Recognition of an Aureobasidium DUF336 protein by a nanobody

A glutamate projects from a helix of the target, a DUF336-domain-containing protein from Aureobasidium, and arginine, tyrosine and leucine side chains of a nanobody gather around it. All structures and outcomes described here are computed, with nothing measured at the bench.

Target sequence: MAATRLLPILSLDAAKVASEASQQKAEEIGVDVNIAIVDSTLQLLHFARMTNAKLTSVDIAINKAFTAAGHRVPTSNYNTPTFFPGGMGFGIQYTNGGRFCTLTGGVPIVIDGVVVGAMGVSSGTAEQDVEIAETGIKAMNTLIKRTQGPRL

Starting binder: QVQLVESGGGLVQAGGSLRLSCAASGRTISDYAVGWFRQAPGKEREFVAAISDDGDSTYYADSVKGRFTISRDNAKNTVYLQMNSLKPEDTAVYYCAAQLQADRVSPNFIGLYWGQGTQVTVSS

Backbone model:
Amino acid sequence: MAATRLLPILSLDAAKVASEASQQKAEEIGVDVNIAIVDSTLQLLHFARMTNAKLTSVDIAINKAFTAAGHRVPTSNYNTPTFFPGGMGFGIQYTNGGRFCTLTGGVPIVIDGVVVGAMGVSSGTAEQDVEIAETGIKAMNTLIKRTQGPRL
Amino acid sequence: QVQLVESGGGLVQAGGSLRLSCAASGRTISDYAVGWFRQAPGKEREFVAAISDDGDSTYYADSVKGRFTISRDNAKNTVYLQMNSLKPEDTAVYYCAAQLQADRVSPNFIGLYWGQGTQVTVSS
């Protein structure tokens, strides 16, 4: 039994690809957003603020990414009565120093069956935020498949 | 976000067949790899089968290989699990799940978006 495990860490180059594709999708939709990407250490790896994105959504985007990477699920999973007032899980949003975000728009990044980070998008509607996030992640995954740069 | 709904479960005699459907709404299923999982009473959820987003790659658990077939029909926004030669051991709640992928097949499927499940019961 090994005392340690290897943990893959999303690269900045991959994050930049995802972010650029997400910004292009947001422009096509006609909404300015905040785009945050964390790696598997839950630390902010890349951030882009489009010019007219809501300023209070900067922290929201970061917390969506933090939450999706940390719990390894989309933040939309928390849009159920369990996590509303009166539900057993309502207190989850007060954990982690208040960084646990139950708002839709955080999406895990999965590579080779492992959650290696997440993207959080905020300032659009819930549906726009997810579409923007998925577009960026899909573009990144496509580029990774086409290149043979060193990966483990 | 994609929403997934399973259908086609029911009661069937051993040796029989069922076809499960995983219908997507909100987003096109063509953007996702899809996997089927099952959970029998008192057991952990187990992987059954997966199909890549382009449909070119499939993977089956050993316990179902040769009996189950996964397929996709993007025009109907649906993924299917054809289950033949059913055994009582196949009795479980079956779930479909989606993972965002370009066209890569992975035996280590991680479901990001899940359906609510459909019951399959195989009687002797």

Numbering runs sequentially along each chain rather than by an antibody scheme. The glutamate, target E134, forms a salt bridge with binder R27, accepts hydrogen bonds from binder Y32 and Y113, and lies against binder L100. Its helix continues through K138, N141 and K145, while a nearby target strand presents P108 and V110. Each round modifies the running best, initially the starting binder.

Round 1 makes R104Y and I110L in CDR3. Binder R104 grazes target R151, and I110 rests on target V110, G113 and V114. Following these substitutions, the complex is predicted to be less stable, and neither is kept. The tyrosine meets target D112, but the leucine retains only target G113. Leucine branches farther from the backbone than isoleucine and may fit the valines less well, though the tyrosine could also be responsible.

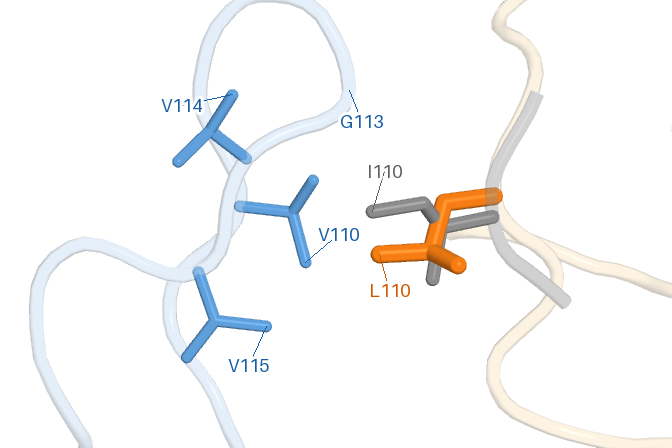
I110L, with the old side chain in gray, the new one in orange, and target V110, G113, V114 and V115 in blue. Dashes in these pictures mark polar contacts in a single prediction; the text counts only contacts that most of the models share.

Round 2 combines D31G in CDR1 with D103E in CDR3. Binder D31 forms a salt bridge with target K138, and D103 lies against target K145. The pair makes for a worse predicted binder and is set aside. Glycine gives up the bridge, while the longer glutamate, still on K145, approaches target D112. Lost attraction and added repulsion are both plausible costs.

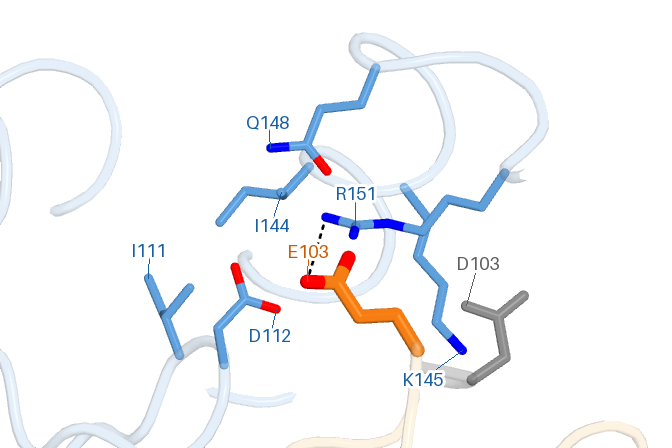
D103E near target D112, K145 and R151, with the old binder laid onto the new pose.

Round 3 makes R27K in CDR1 and L112M in CDR3. Binder R27 touches target E131 as well as bridging to E134, and L112 sits on target P74 and P108. With both in place, the modelled binder underperforms the running best. Methionine adds target V110, but lysine loses the bridge. A positive charge alone may be insufficient without the reach and broad hydrogen-bonding tip of arginine.

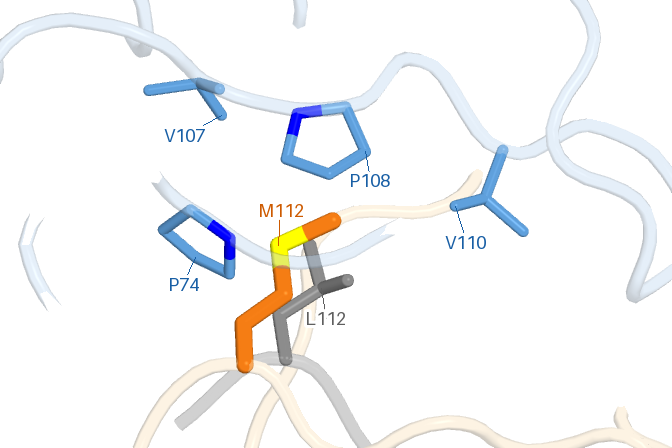
L112M beside target P74, V107, P108 and V110.

Round 4 pairs G26H in CDR1 with D103F. Binder G26 only brushes target E127, while D103 rests on target K145. Bearing these substitutions, the binder is predicted to bind more strongly and becomes the running best. Histidine finds no lasting partner, whereas phenylalanine lies across target N141 and K145. Binder R27 also gains a bridge to target E127, and binder Q101 settles against target K138 and N141. A ring suits the hydrocarbon stem of lysine and is the likelier contributor, although its effect is not isolated.

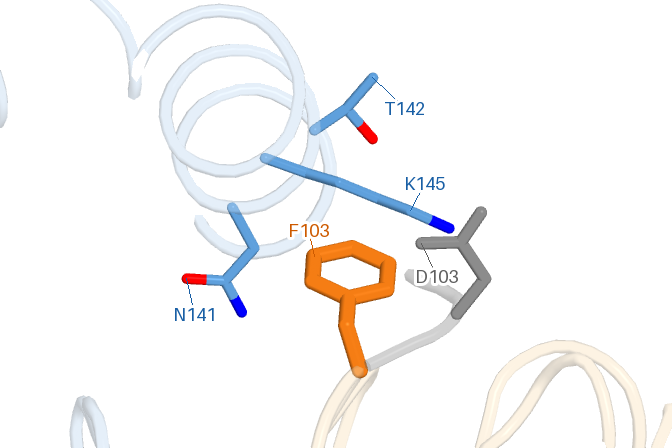
D103F beside target N141, T142 and K145.

Round 5 makes Q101W and the reversion F103D, both in CDR3. Binder Q101 touches target K138 and N141 and hydrogen-bonds to T142, while F103 covers target N141 and K145. If these changes are made, the binder is expected to bind worse, so both are dropped. Tryptophan keeps only N141 and aspartate only K145, suggesting a looser hold on the target helix.

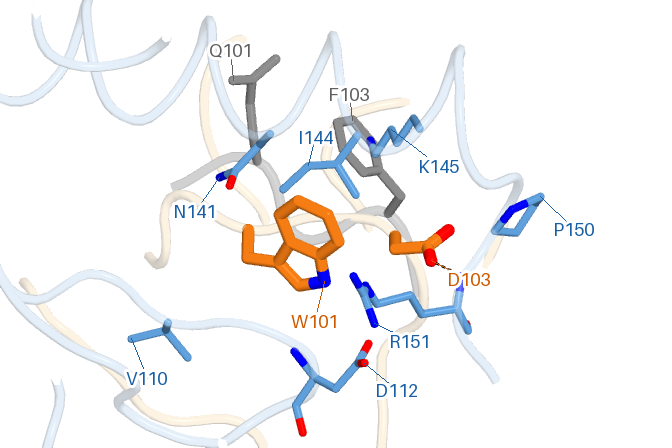
Q101W and F103D with target N141, I144 and K145.

Round 6 makes R104G and I110R. Binder R104 now lies along target R151 and L152, hydrogen-bonding to the backbone of R151, and I110 covers target V110, G113 and V114. The predicted outcome is a large loss of affinity. Neither new residue makes appreciable contact, the binder shifts, and its Q101 loses its packing on the helix. Removing a side chain that holds the target's tail while bringing charge to a nonpolar patch probably unseats CDR3.

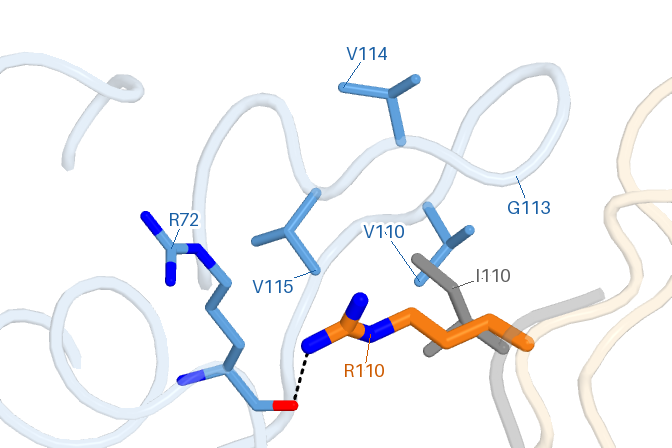
I110R with target R72, V110, G113 and V114.

Round 7 makes Q101S and N108D in CDR3. Binder Q101 engages target K138, N141 and T142, while N108 skims target G113. Following these substitutions, the modelled complex is about equally stable, and the running best stands. Serine still touches K138 and N141, aspartate stays peripheral, and binder R104 gains a bridge to target D112. The full glutamine side chain appears dispensable, though such adjustments may offset its loss.

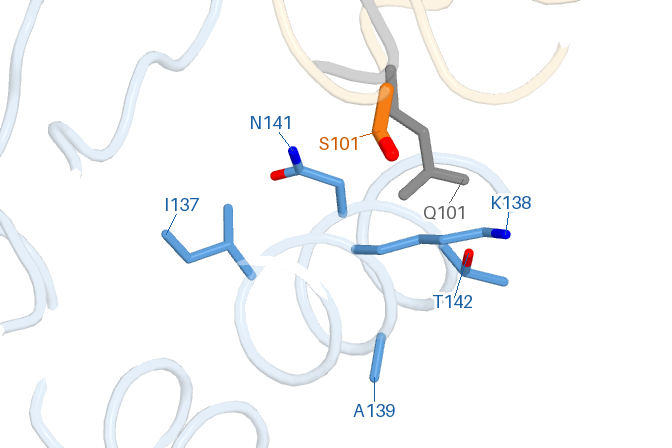
Q101S beside target K138, N141 and T142.

Round 8 changes neighbours in CDR3, with L100M and Q101G. Binder L100 lies on target E134, I137 and K138, and Q101 spans target K138, N141 and T142. Against the target, these make for a better predicted binder, and both are carried forward. Methionine touches E134 and K138, and the glycine backbone hydrogen-bonds to N141. Binder D53 replaces D31 as the partner of target K138, binder F103 reaches target I144, and binder R104 bridges to target D112. A flexible side chain next to glycine may let the loop settle more closely along the helix.

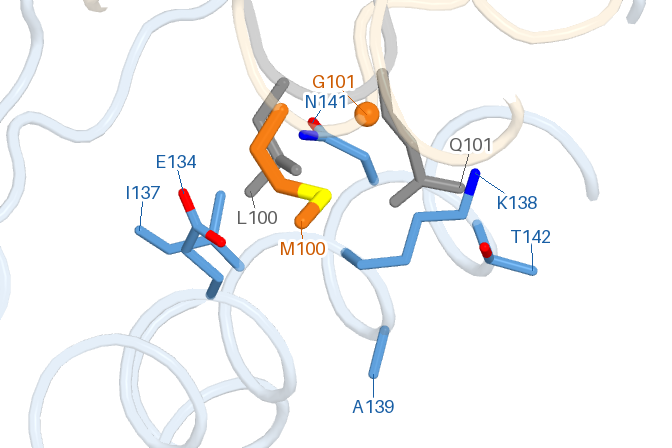
L100M and Q101G with target E134, I137, K138 and N141.

Round 9 combines D53I in CDR2 with F103L. Binder D53 pairs with target K138, and F103 covers target N141, I144 and K145. With these in place, the binder is predicted to fall far short of the running best. Isoleucine finds no steady contact and leucine keeps only K145. Binder D31 resumes its bridge to K138, which apparently cannot make up for losing the carboxylate and the ring together.

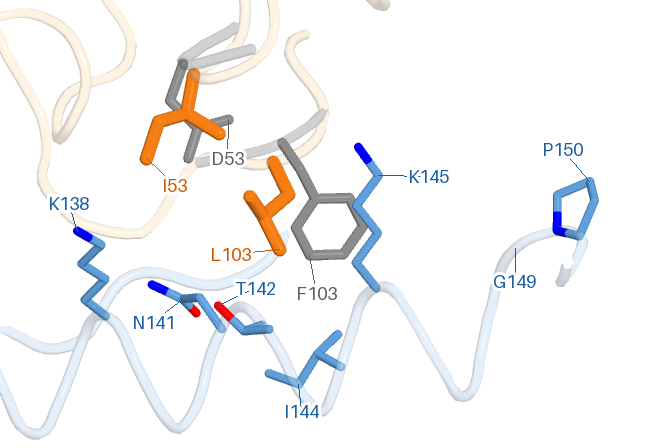
F103L and D53I with target K138, N141, I144 and K145.

Round 10 makes M100L and G101Y. Binder M100 touches target E134 and K138, and G101 bonds through its backbone to target N141. Bearing this pair, the binder is computed to bind less strongly. Leucine touches target E134 and I137, and tyrosine spreads over target I137, K138 and N141, but the backbone bond and the bridge from binder D53 disappear. Bulk at position 101 may obstruct the loop's approach even as it adds contact.

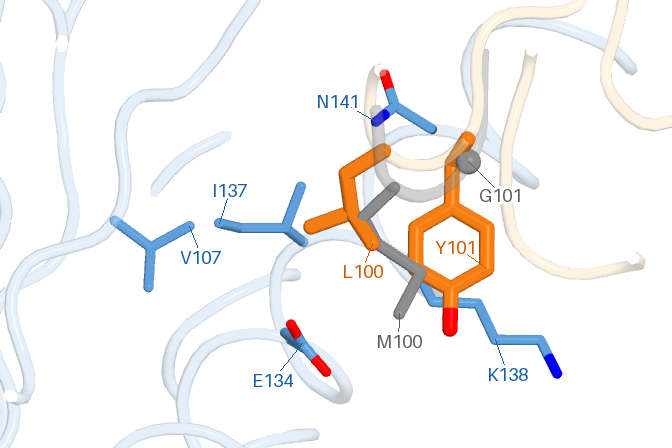
M100L and G101Y beside target E134, I137, K138 and N141.

Round 11 makes Y32N in CDR1 and M100H. Binder Y32 lies against target E134 and hydrogen-bonds to it, while M100 touches the same glutamate and target K138. If both are made, the binder is expected to bind far worse. No reliable arrangement of the complex emerges, so new contacts cannot be described. Disturbing the surroundings of E134 from both loops at once is a plausible cause.

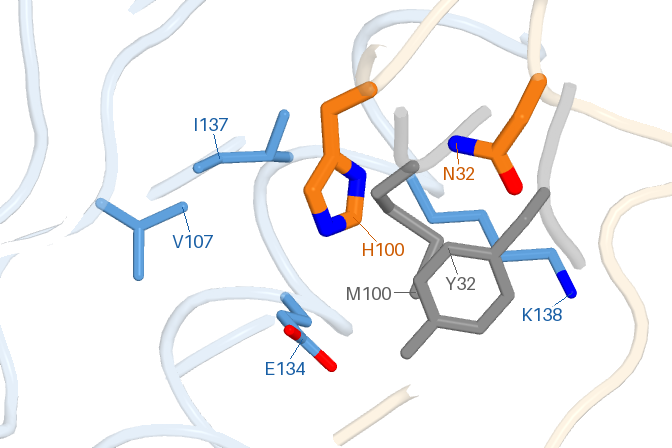
M100H and Y32N with target V107, E134, I137 and K138.

Round 12 restores starting residues with M100L and F103D. Binder M100 sits on target E134 and K138, and F103 on target N141, I144 and K145. The prediction is a loss of affinity. Leucine keeps methionine's partners and adds target I137, while aspartate keeps K145 and bridges to target R151. The bridges from binder D53 and R104 are lost, however, suggesting that the new ion pair does not repay the wider rearrangement.

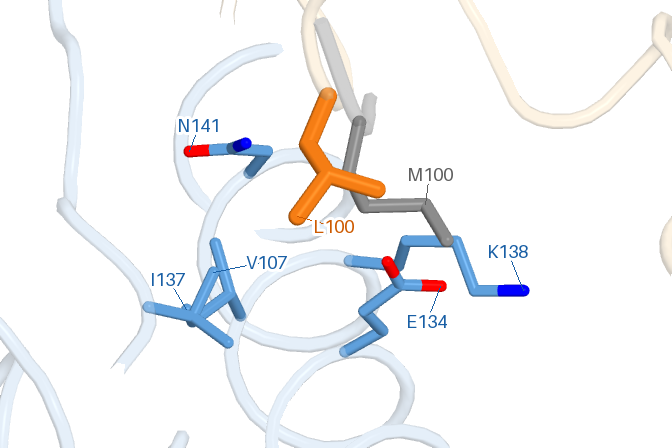
M100L beside target E134, I137 and K138.

Round 13 makes R27N and R104Y. Binder R27 bridges to target E127 and E134, while R104 bridges to target D112 and hydrogen-bonds to Q148. Following these substitutions, the computed complex is less stable. Asparagine hardly reaches E134, tyrosine rests on target L152, and binder D53 loses its bridge too. Neutral side chains probably serve these acidic sites less well, though the separate costs are unknown.

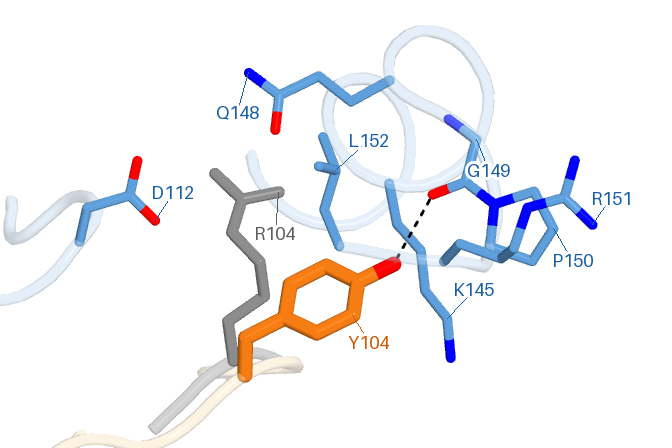
R104Y with target D112, Q148, R151 and L152.

Round 14 makes D53T and L112M. Binder D53 pairs with target K138, and L112 nestles against target P74, P108 and V110. The combination makes for a far worse predicted binder. Threonine has no lasting contact. Methionine keeps leucine's partners, but nearby binder I110 slips off target G113 and V114. The missing bridge may be costly, and a similar slip in round 3 hints that methionine at 112 disturbs the adjacent packing.

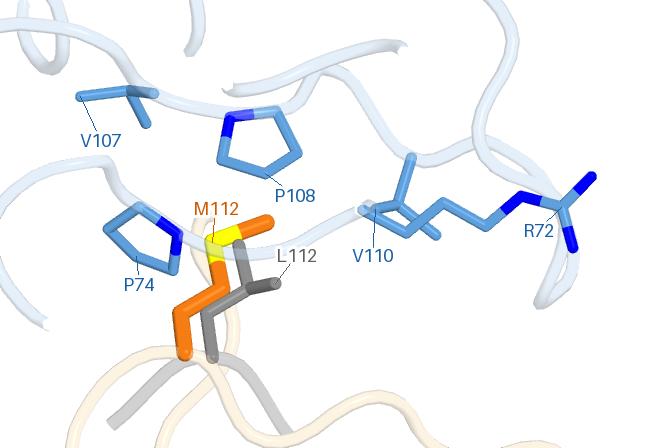
L112M with target R72, P74, P108 and V110.

Round 15 makes I110Y and L112R. Binder I110 covers target V110, G113 and V114, and L112 covers target P74, P108 and V110. With these in place, the modelled binder underperforms the running best by a wide margin. Its placement is too uncertain to assign contacts. This surface of prolines and valines presumably has trouble accommodating a large ring and a charge together.

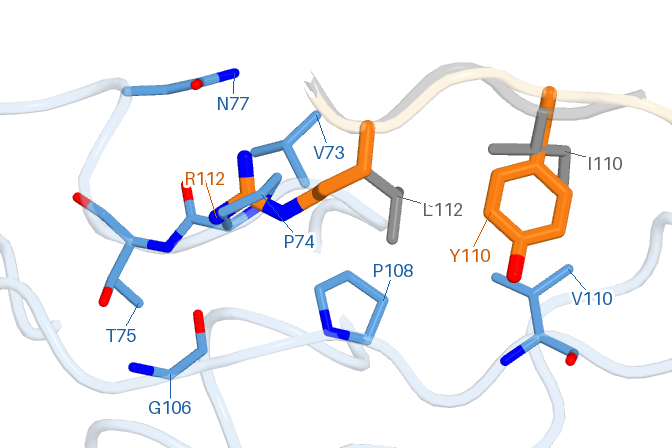
I110Y and L112R near target P74, P108 and V110, with the variant laid onto the earlier design's pose.

Round 16 pairs S30G in CDR1 with I110M. Binder S30 grazes target K138, and I110 rests on target V110, G113 and V114. Bearing these substitutions, the binder is predicted to bind with roughly unchanged strength, and neither is adopted. Glycine remains marginal, while methionine lies on target V110 and V115. The patch seems to accept another aliphatic shape that stays on its valines.

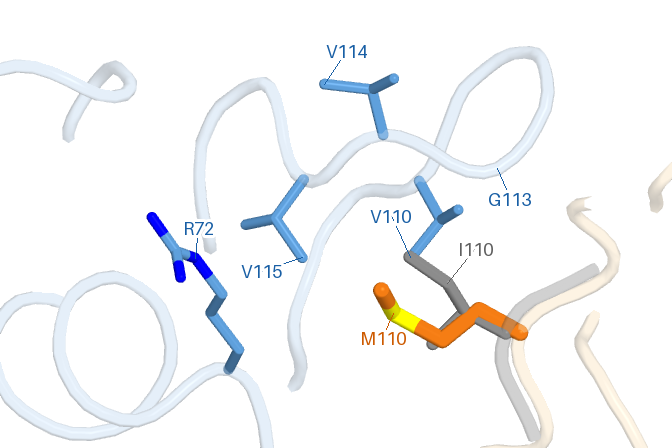
I110M beside target V110, G113, V114 and V115.

Round 17 makes D31E and Y32M. Binder D31 now only brushes target K138, while Y32 lies against target E134 and hydrogen-bonds to it. If these changes are made, the binder is expected to bind far worse. Glutamate reaches K138, but methionine scarcely meets E134, and binder R27 loses its bridge to target E127. Loss of the tyrosine is the likelier cause, consistent with round 11, though neither round isolates it.

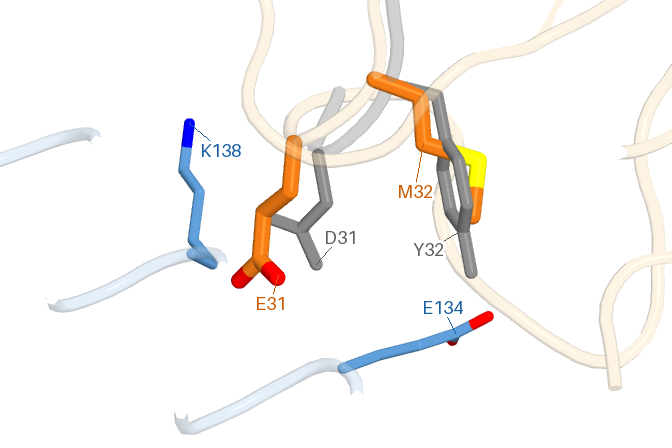
Y32M and D31E with target E134 and K138.

The best design overall is that of round 8, carrying G26H, L100M, Q101G and D103F. It is predicted to bind far better than the start, and its interface is modelled with confidence.

Final binder: QVQLVESGGGLVQAGGSLRLSCAASHRTISDYAVGWFRQAPGKEREFVAAISDDGDSTYYADSVKGRFTISRDNAKNTVYLQMNSLKPEDTAVYYCAAQMGAFRVSPNFIGLYWGQGTQVTVSS

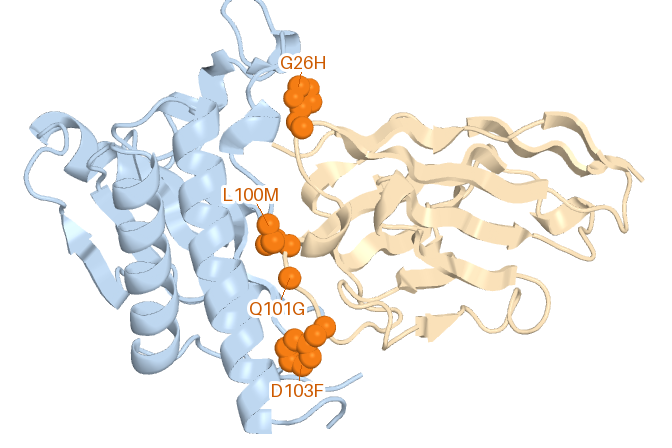
The whole final complex, with the target in pale blue, the binder in pale orange, and side chains that differ from the start as orange spheres.

Because the substitutions come in pairs, the preferences of single positions remain inferences. Along the target helix, the predictions favor surrounding E134 with binder R27 and the hydrogen-bonding tyrosines Y32 and Y113. They also favor flexible methionine at binder position 100, glycine at 101 and an aromatic ring at 103, lying over target N141, I144 and K145. Complementary charges flank these contacts, with binder D53 opposite target K138, binder D54 opposite target K145, and binder R104 opposite target D112. Binder D54 and Y113 are never varied, so their roles rest on modelled contacts alone.

On the target's proline and valine patch, the predictions favor aliphatic side chains, with isoleucine or methionine at binder position 110 and leucine at 112. They disfavor designs that bring charge to this patch, put a bulky ring at 101, remove the rings at 32 or 103, or neutralize the salt-bridging residues at 27, 53 and 104.